# A helical minibinder on the aromatic face of ScoF

A lone tryptophan marks the binding site on ScoF, a cold shock protein from Streptomyces coelicolor. It shares a surface of β-strands with several phenylalanines, bordered by lysines and polar loops. The starting design, a 94-residue minibinder, lays its first and third helices across this face.

Target sequence: MASGTVKWFNSEKGFGFIAQDGGGPDVFAHYSNINAQGYRELQEGQAVTFDITQGQKGPQAENITPA

Starting binder sequence: HLSKKERKRRIRELKKDIKVLVKWYRKVYKLVKADAKKRRKAGLKPVPKSHLKSIRKYRLLLKKIDDYDVDEAKEIISEFADKLYETSEAVESQ

Here is the predicted structure of the unmutated complex.
């Protein structure tokens, strides 16, 4: 379980990046991994918790949850 | 409108995100090549070359990120990510 702040998110394409609390590389976020009811998007500056999963193409944020 | 200093800072931050996507690009490129070889041995058509062409187009556009404003840069990065995601899905569905 990691935490961070949404750095930016493109709601039309459903992609963005999360800046991790405590440092480290930004983590890619896809809208399908947002754990929220209804409209799946993130807002710049929004606090979130998430898991980091290593995929074939690289690390992604999963179970992205508003904090 | 952003100050020149603030724009430069935000572009520098976006360059960090581009570095993450470039690592993705390299992995996706290898996956497409391996998948194409596998499909050829099985007598199947490869994933369309247009996927790689689009990815390379956005990669090249992002080399000039200092020429864009912040919103333009975010849009191009999103297009790059979208095509990388689409291409990896096409390969992984096999």
């Amino acid at each position: 379980m990691a935490s961070g702040t949404v750095k930016w998110f493109n709601s039309e394409k459903g992609f963005g990046f999360i800046a991790q609390d405590g440092g480290g590389p930004d983590v890619f976020a896809h809208y399908s991994n947002i754990n929220a009811q209804g409209y799946r998007e993130l807002q710049e500056g929004q606090a979130v918790t998430f898991d980091i999963t290593q995929g074939q193409k690289g690390p992604q944020a999963e179970n992205i949850t508003p904090a | 409108h952003l100050s020149k200093k603030e724009r430069k800072r935000r572009i520098r931050e976006l360059k960090k995100d581009i570095k993450v996507l470039v690592k993705w690009y390299r992995k996706v490129y290898k996956l497409v090549k391996a998948d194409a070889k596998k499909r050829r041995k099985a007598g199947l058509k490869p994933v369309p070359k247009s996927h790689l062409k689009s990815i390379r187009k956005y990669r090249l556009l992002l080399k000039k990120i200092d020429d864009y404003d912040v919103d333009e840069a975010k849009e191009i990065i999103s297009e790059f990510a979208d095509k990388l995601y689409e291409t990896s899905e096409a390969v992984e569905s096999q």

All structures and outcomes described here are predictions from a model, and none has been checked by experiment. Each candidate makes its replacements in the best binder so far, the incumbent, and is compared with it.

## The side facing the target's K57 loop

The first candidate, W24F+K27N+V47L+S78V, gives a predicted gain. On helix 1, the smaller ring of F24 still lies against target F28 and K57, and exchanges target Q60 for G58 and P59. Binder N27 adds a hydrogen bond to the backbone of target K57. On helix 3, V78 gives up the serine's hydrogen bond to target N10 but rests against that residue and reaches the target's tryptophan, W8. Binder L47 lies in a loop with no lasting target contact. Closer nonpolar fit and the backbone bond are plausible contributors, though their effects cannot be separated. All four replacements are carried forward.

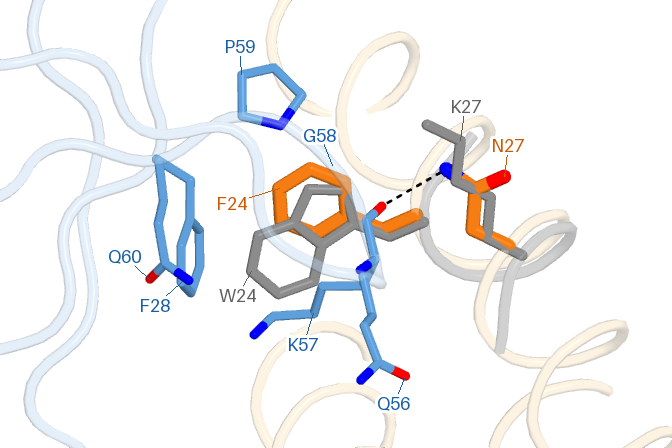
W24F+K27N beside target F28 and Q56 to Q60, with old side chains in gray, new ones in orange and target residues in blue. Each close-up shows one of several predicted models, with close polar atoms joined by dashes; the text goes by what most predictions agree on, which may be fewer bonds.

With L84I+Y85D, the modelled interface improves slightly. On helix 3, Y85 lies against target F15, H30 and K57 and hydrogen-bonds to H30; the aspartate trades all of this for a salt bridge with K57. Neighbouring I84 only grazes that lysine, and binder E79 loses its salt bridge to target K13. Charge pairing at the rim may compensate for the missing ring. This candidate becomes the incumbent.

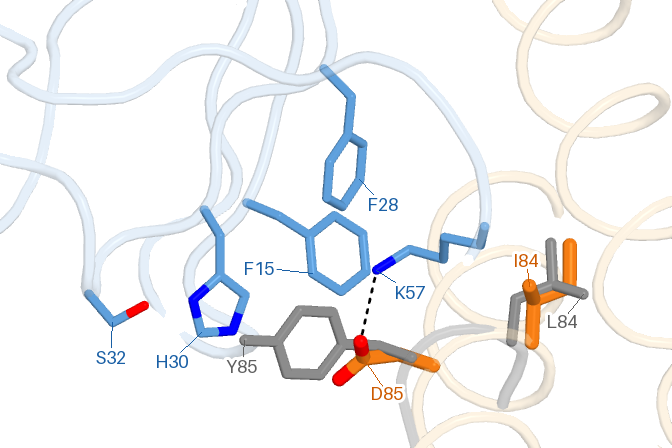
L84I+Y85D with target F15, F28, H30 and K57.

K23Q+N27S leaves the modelled interface about level. Position 23 on helix 1 merely brushes target K57 as either residue. S27 stays against that lysine without the asparagine's backbone hydrogen bond, and binder V28 also comes into contact with it. The bond therefore seems dispensable in this setting. The incumbent is unchanged.

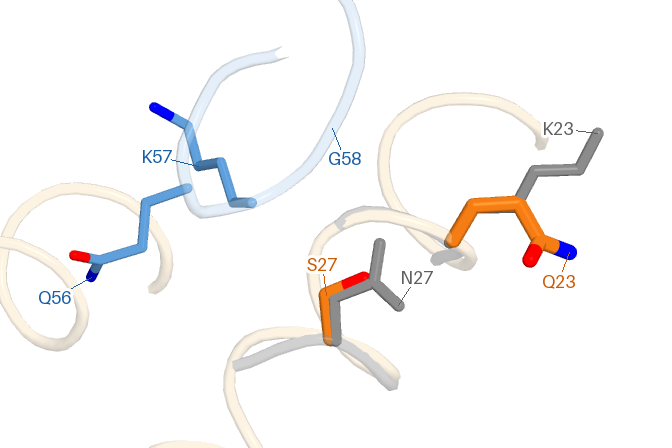
K23Q+N27S next to target Q56, K57 and G58.

## Helix 1 across the strands

K16Q+D17L brings a large predicted loss. In the incumbent, D17 forms a salt bridge with target K7 and a hydrogen bond to target W8, despite the like charge of target D26 nearby. Leucine touches target W8, F17 and D26 but can make neither polar interaction. Although Q16 gains a hydrogen bond to target K7, binder E13 loses both its salt bridge and its backbone hydrogen bond to that residue. Disruption of this polar network is the likely cause, and the pair is discarded.

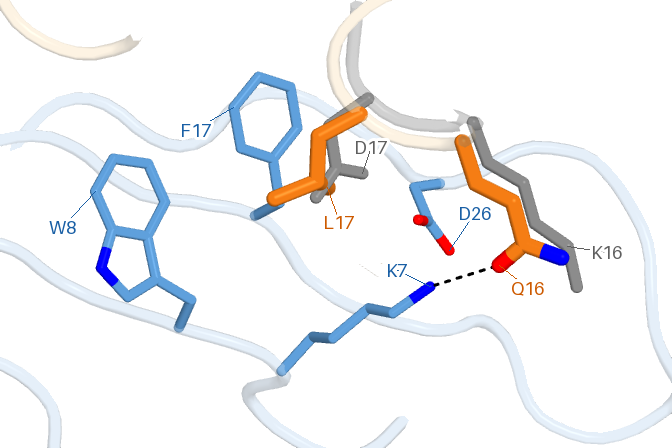
K16Q+D17L among target K7, W8, F17 and D26.

The modelled interface deteriorates sharply with D17K+E79M. The binder can no longer be placed reliably on the target, so there are no new contacts to interpret. The incumbent's E79, on helix 3, hardly meets target K13, which directs suspicion to position 17. A lysine there would face target K7 with a like charge, and any attraction to target D26 apparently fails to compensate. Neither replacement is kept.

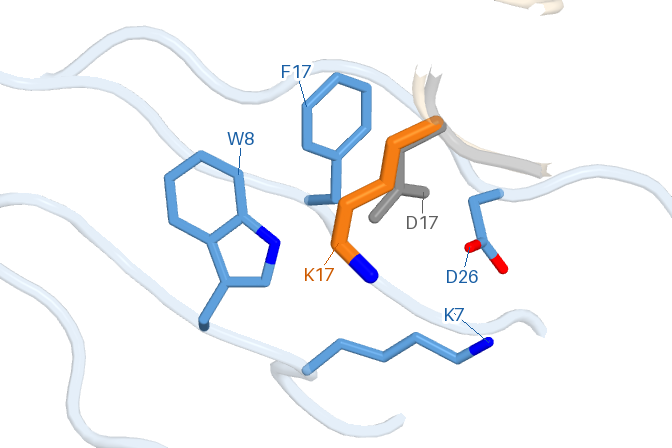
D17K with target K7, W8, F17 and D26.

For F24W+L31R, the result is a large predicted loss. Tryptophan retains contact with target F28, K57 and G58 but not P59. Further along helix 1, R31 hydrogen-bonds to target Q56, where leucine simply rests against it. Binder N27 also loses its packing against target K57, as does binder D82 against target F15. The bulkier ring may shift the helices, or the arginine may be unwelcome near a lysine-bearing loop; this candidate cannot distinguish the two. The incumbent stands.

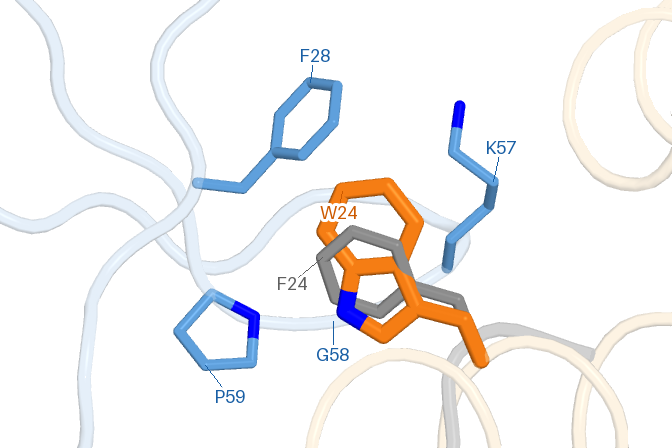
F24W against target F28, K57, G58 and P59.

Under D17W+L31Y, the modelled interface deteriorates severely. No dependable bound arrangement emerges. Tryptophan cannot reproduce the aspartate's salt bridge to target K7 and needs far more room beside target W8, while the tyrosine's effect near target Q56 is unknown. Aliphatic, basic and aromatic replacements of binder D17 all accompany large losses, which suggests that its carboxylate matters, although none is tested alone. D17 and L31 remain.

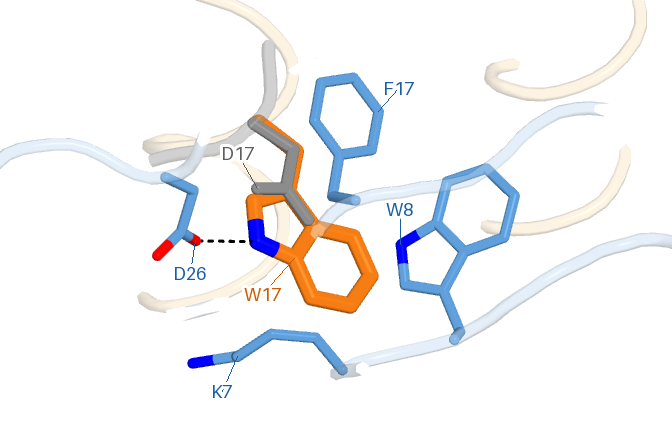
D17W amid target K7, W8, F17 and D26.

## Helix 3 beside target K13 and F15

N27K+V78S produces neither a clear predicted gain nor a loss. Both positions revert to their starting residues. K27 stays against target K57 without the backbone hydrogen bond. S78 gives up contact with target W8 but recovers a hydrogen bond to target N10, and binder E79 pairs with target K13 again. Polar and nonpolar contacts may roughly balance at this edge of the site. The incumbent keeps N27 and V78.

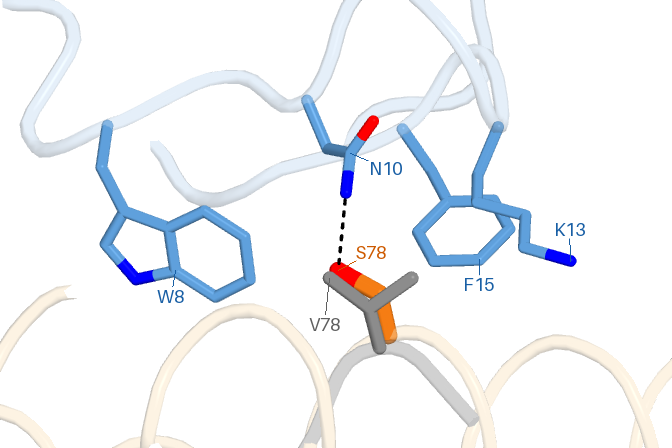
V78S near target W8, N10, K13 and F15.

A slight predicted gain follows from D82E+S88V, both on helix 3. Like the aspartate, E82 lies against target K13 and F15 and forms a salt bridge with the lysine. Position 88 remains marginal, skimming target K57 instead of Q56. The longer acid may reach its partner more comfortably, but the contacts change too little to explain the result. Both replacements enter the incumbent.

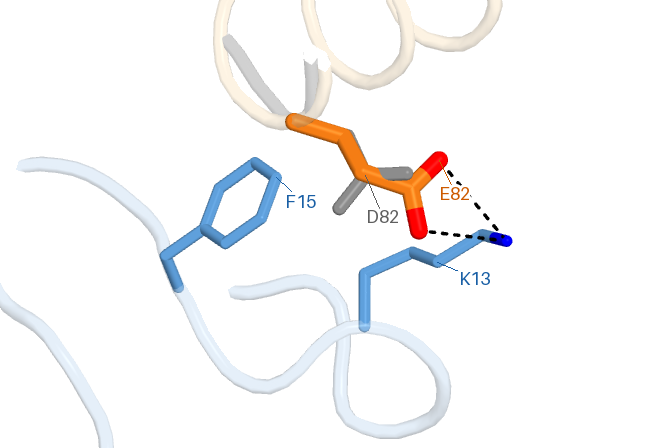
D82E alongside target K13 and F15.

With K63R+E79D, the modelled interface is essentially unchanged. Position 63 sits on helix 2 and has no persistent target contact as lysine or arginine. Either acid at position 79 makes only glancing contact with target K13. These replacements preserve charge at peripheral positions, which is consistent with the flat outcome, and they are not adopted.

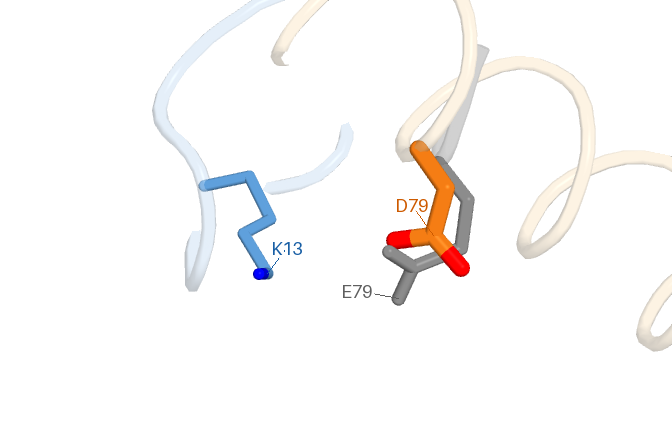
E79D beside target K13.

## The phenylalanine patch and its borders

V20R+E82F results in a predicted loss. On helix 1, R20 keeps the valine's contact with target F17, extends to target P25 and hydrogen-bonds to the backbone of target D26. F82 still touches target K13, but loses the salt bridge and the contact with target F15. The missing charge pair may outweigh the arginine's new contacts, although a large charged residue beside an aromatic patch could carry its own cost. The candidate is set aside.

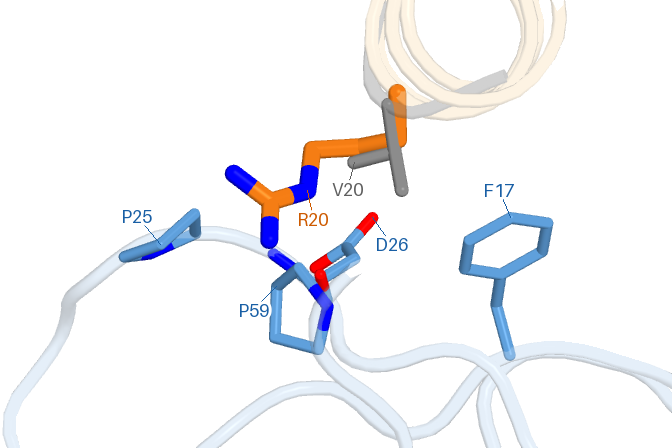
V20R with target F17, P25, D26 and P59.

The modelled interface deteriorates with L47F+V78S+E82D+D85N. Loop position 47 still makes no stable contact. S78 hydrogen-bonds to target N10 but leaves target W8 and F15, while D82 preserves the glutamate's interactions. N85 touches target F15 and replaces the salt bridge to target K57 with a hydrogen bond. Because V78S is tolerated in an earlier pairing, the neutralized position 85 and the shorter acid at 82 are plausible causes, though neither is isolated. The incumbent is retained.

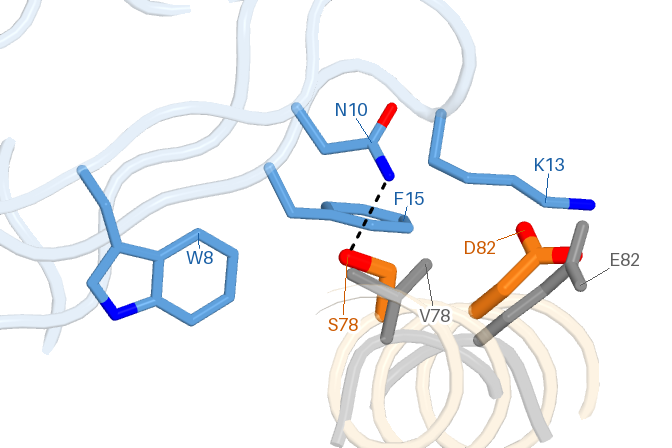
V78S+E82D facing target W8, N10, K13 and F15.

E13Q+L31R+E79D+D85W incurs a large predicted loss. W85 spreads over target F15, F28, H30, K57 and Q60, but forfeits the aspartate's salt bridge, and binder F24 and N27 both lose contact with target K57. On helix 1, Q13 hydrogen-bonds to target K7 without the former charge pairing, and R31 bonds to the backbone of target Q56. New salt bridges from binder D79 to target K13 and from binder E92 to target K57 do not rescue the design. The indole may displace helix 1 from the target loop, although L31R is also shared with another large loss. Nothing is carried forward.

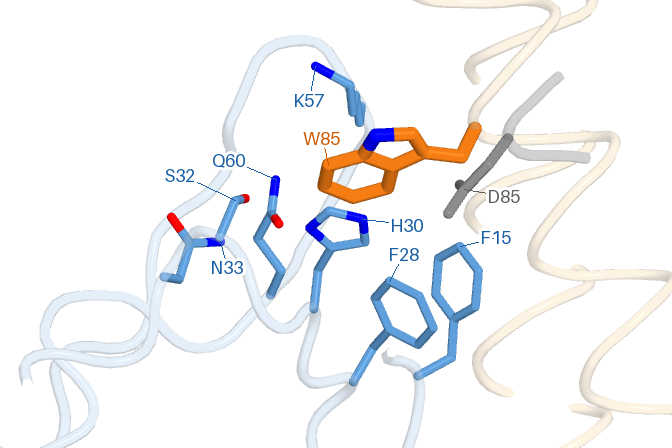
D85W with target F15, F28, H30, K57 and Q60.

F24Q+E82D shows a slight predicted loss. Glutamine keeps contact with target K57 but lacks the ring's contacts with target F28, G58 and P59. D82 maintains the salt bridge to target K13. Across the site, binder L14 and K74 both come away from target W8. Reduced nonpolar packing is a reasonable explanation, but E82D also reverses part of an earlier slight gain. The incumbent holds.

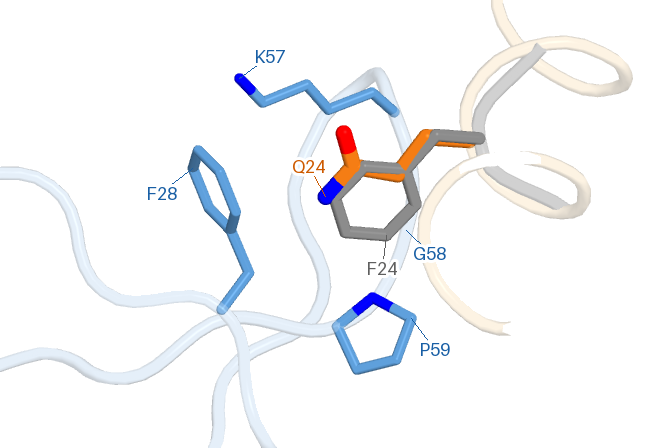
F24Q beside target F28, K57, G58 and P59.

With F24Q+N27K+E79M+E82D, the modelled interface deteriorates slightly. Q24 and D82 behave as in the preceding candidate, and the same contacts with target W8 disappear. K27 lies along target K57 and G58 without the backbone hydrogen bond, and M79 has no consistent partner. The similar outcome suggests that binder positions 27 and 79 are permissive. These replacements are dropped.

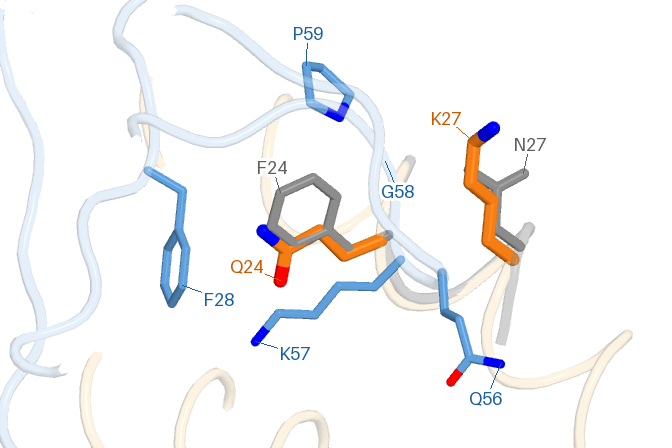
F24Q+N27K near target F28 and Q56 to P59.

V20L+L21E leads to a large predicted loss. In the incumbent's helix 1, V20 covers target F17 and L21 lies against target F17 and F28; after the change, the model finds no reliable placement. Burying a carboxylate against those rings would strip it of water without supplying a counter-charge, making L21E the likelier cause. Crowding by L20 cannot be excluded, and the incumbent stays.

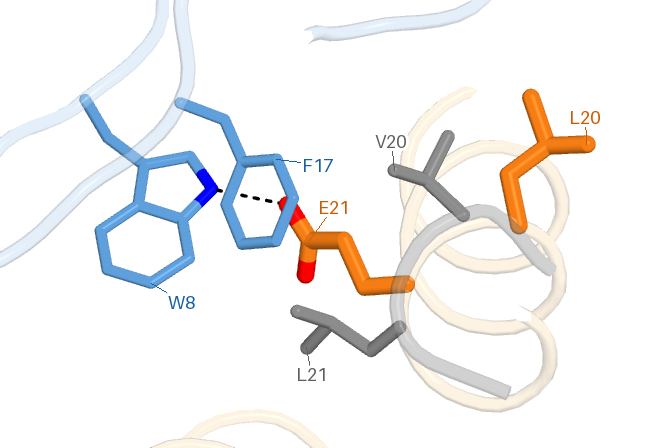
V20L+L21E near target W8 and F17, with the old binder superposed on the new pose.

## The interface as a whole

The best design overall carries W24F+K27N+V47L+S78V+D82E+L84I+Y85D+S88V. It represents a large predicted gain over the start, and its interface is modelled with confidence.

Final binder sequence: HLSKKERKRRIRELKKDIKVLVKFYRNVYKLVKADAKKRRKAGLKPLPKSHLKSIRKYRLLLKKIDDYDVDEAKEIIVEFAEKIDETVEAVESQ

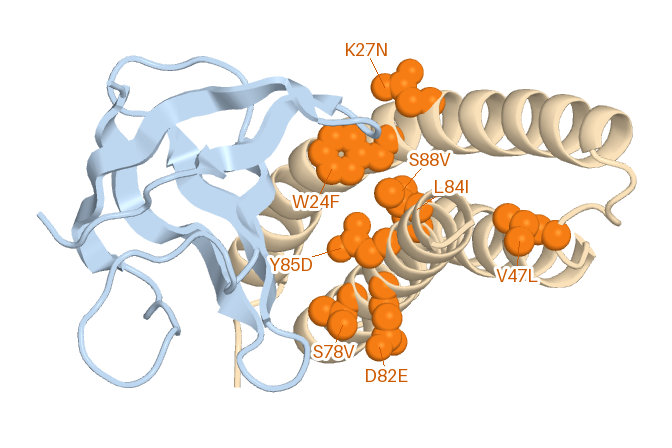
The whole final complex, with the target in pale blue, the binder in pale orange and side chains that differ from the start as orange spheres.

The predictions favor a binder that covers ScoF's aromatic residues with mostly nonpolar side chains of moderate size. Binder L14, I77 and V78, together with K74, surround target W8; V20 and L21 cover target F17; and A81 meets target F15. Phenylalanine is preferred at binder position 24, against target F28 and P59, although candidates with glutamine there lose only slightly.

Around that centre, the predictions favor acids facing the target's lysines: binder E13 and D17 for K7, E82 for K13, and D85 for K57. The case is strongest for D17, which also hydrogen-bonds to target W8. Binder positions 27 and 79 appear to allow variety, and position 78 can accommodate serine as well as valine.

Since the replacements come in groups, the cautions remain inferences. The predictions disfavor removing the acid at binder position 17, placing charge at 20 or 21, and substituting bulky or neutral residues for the acids at 82 and 85. Arginine at 31 and tryptophan at 24 are also suspect. A larger side chain may touch more of this target, but the favored design combines compact packing on the rings with charge pairs at their edges.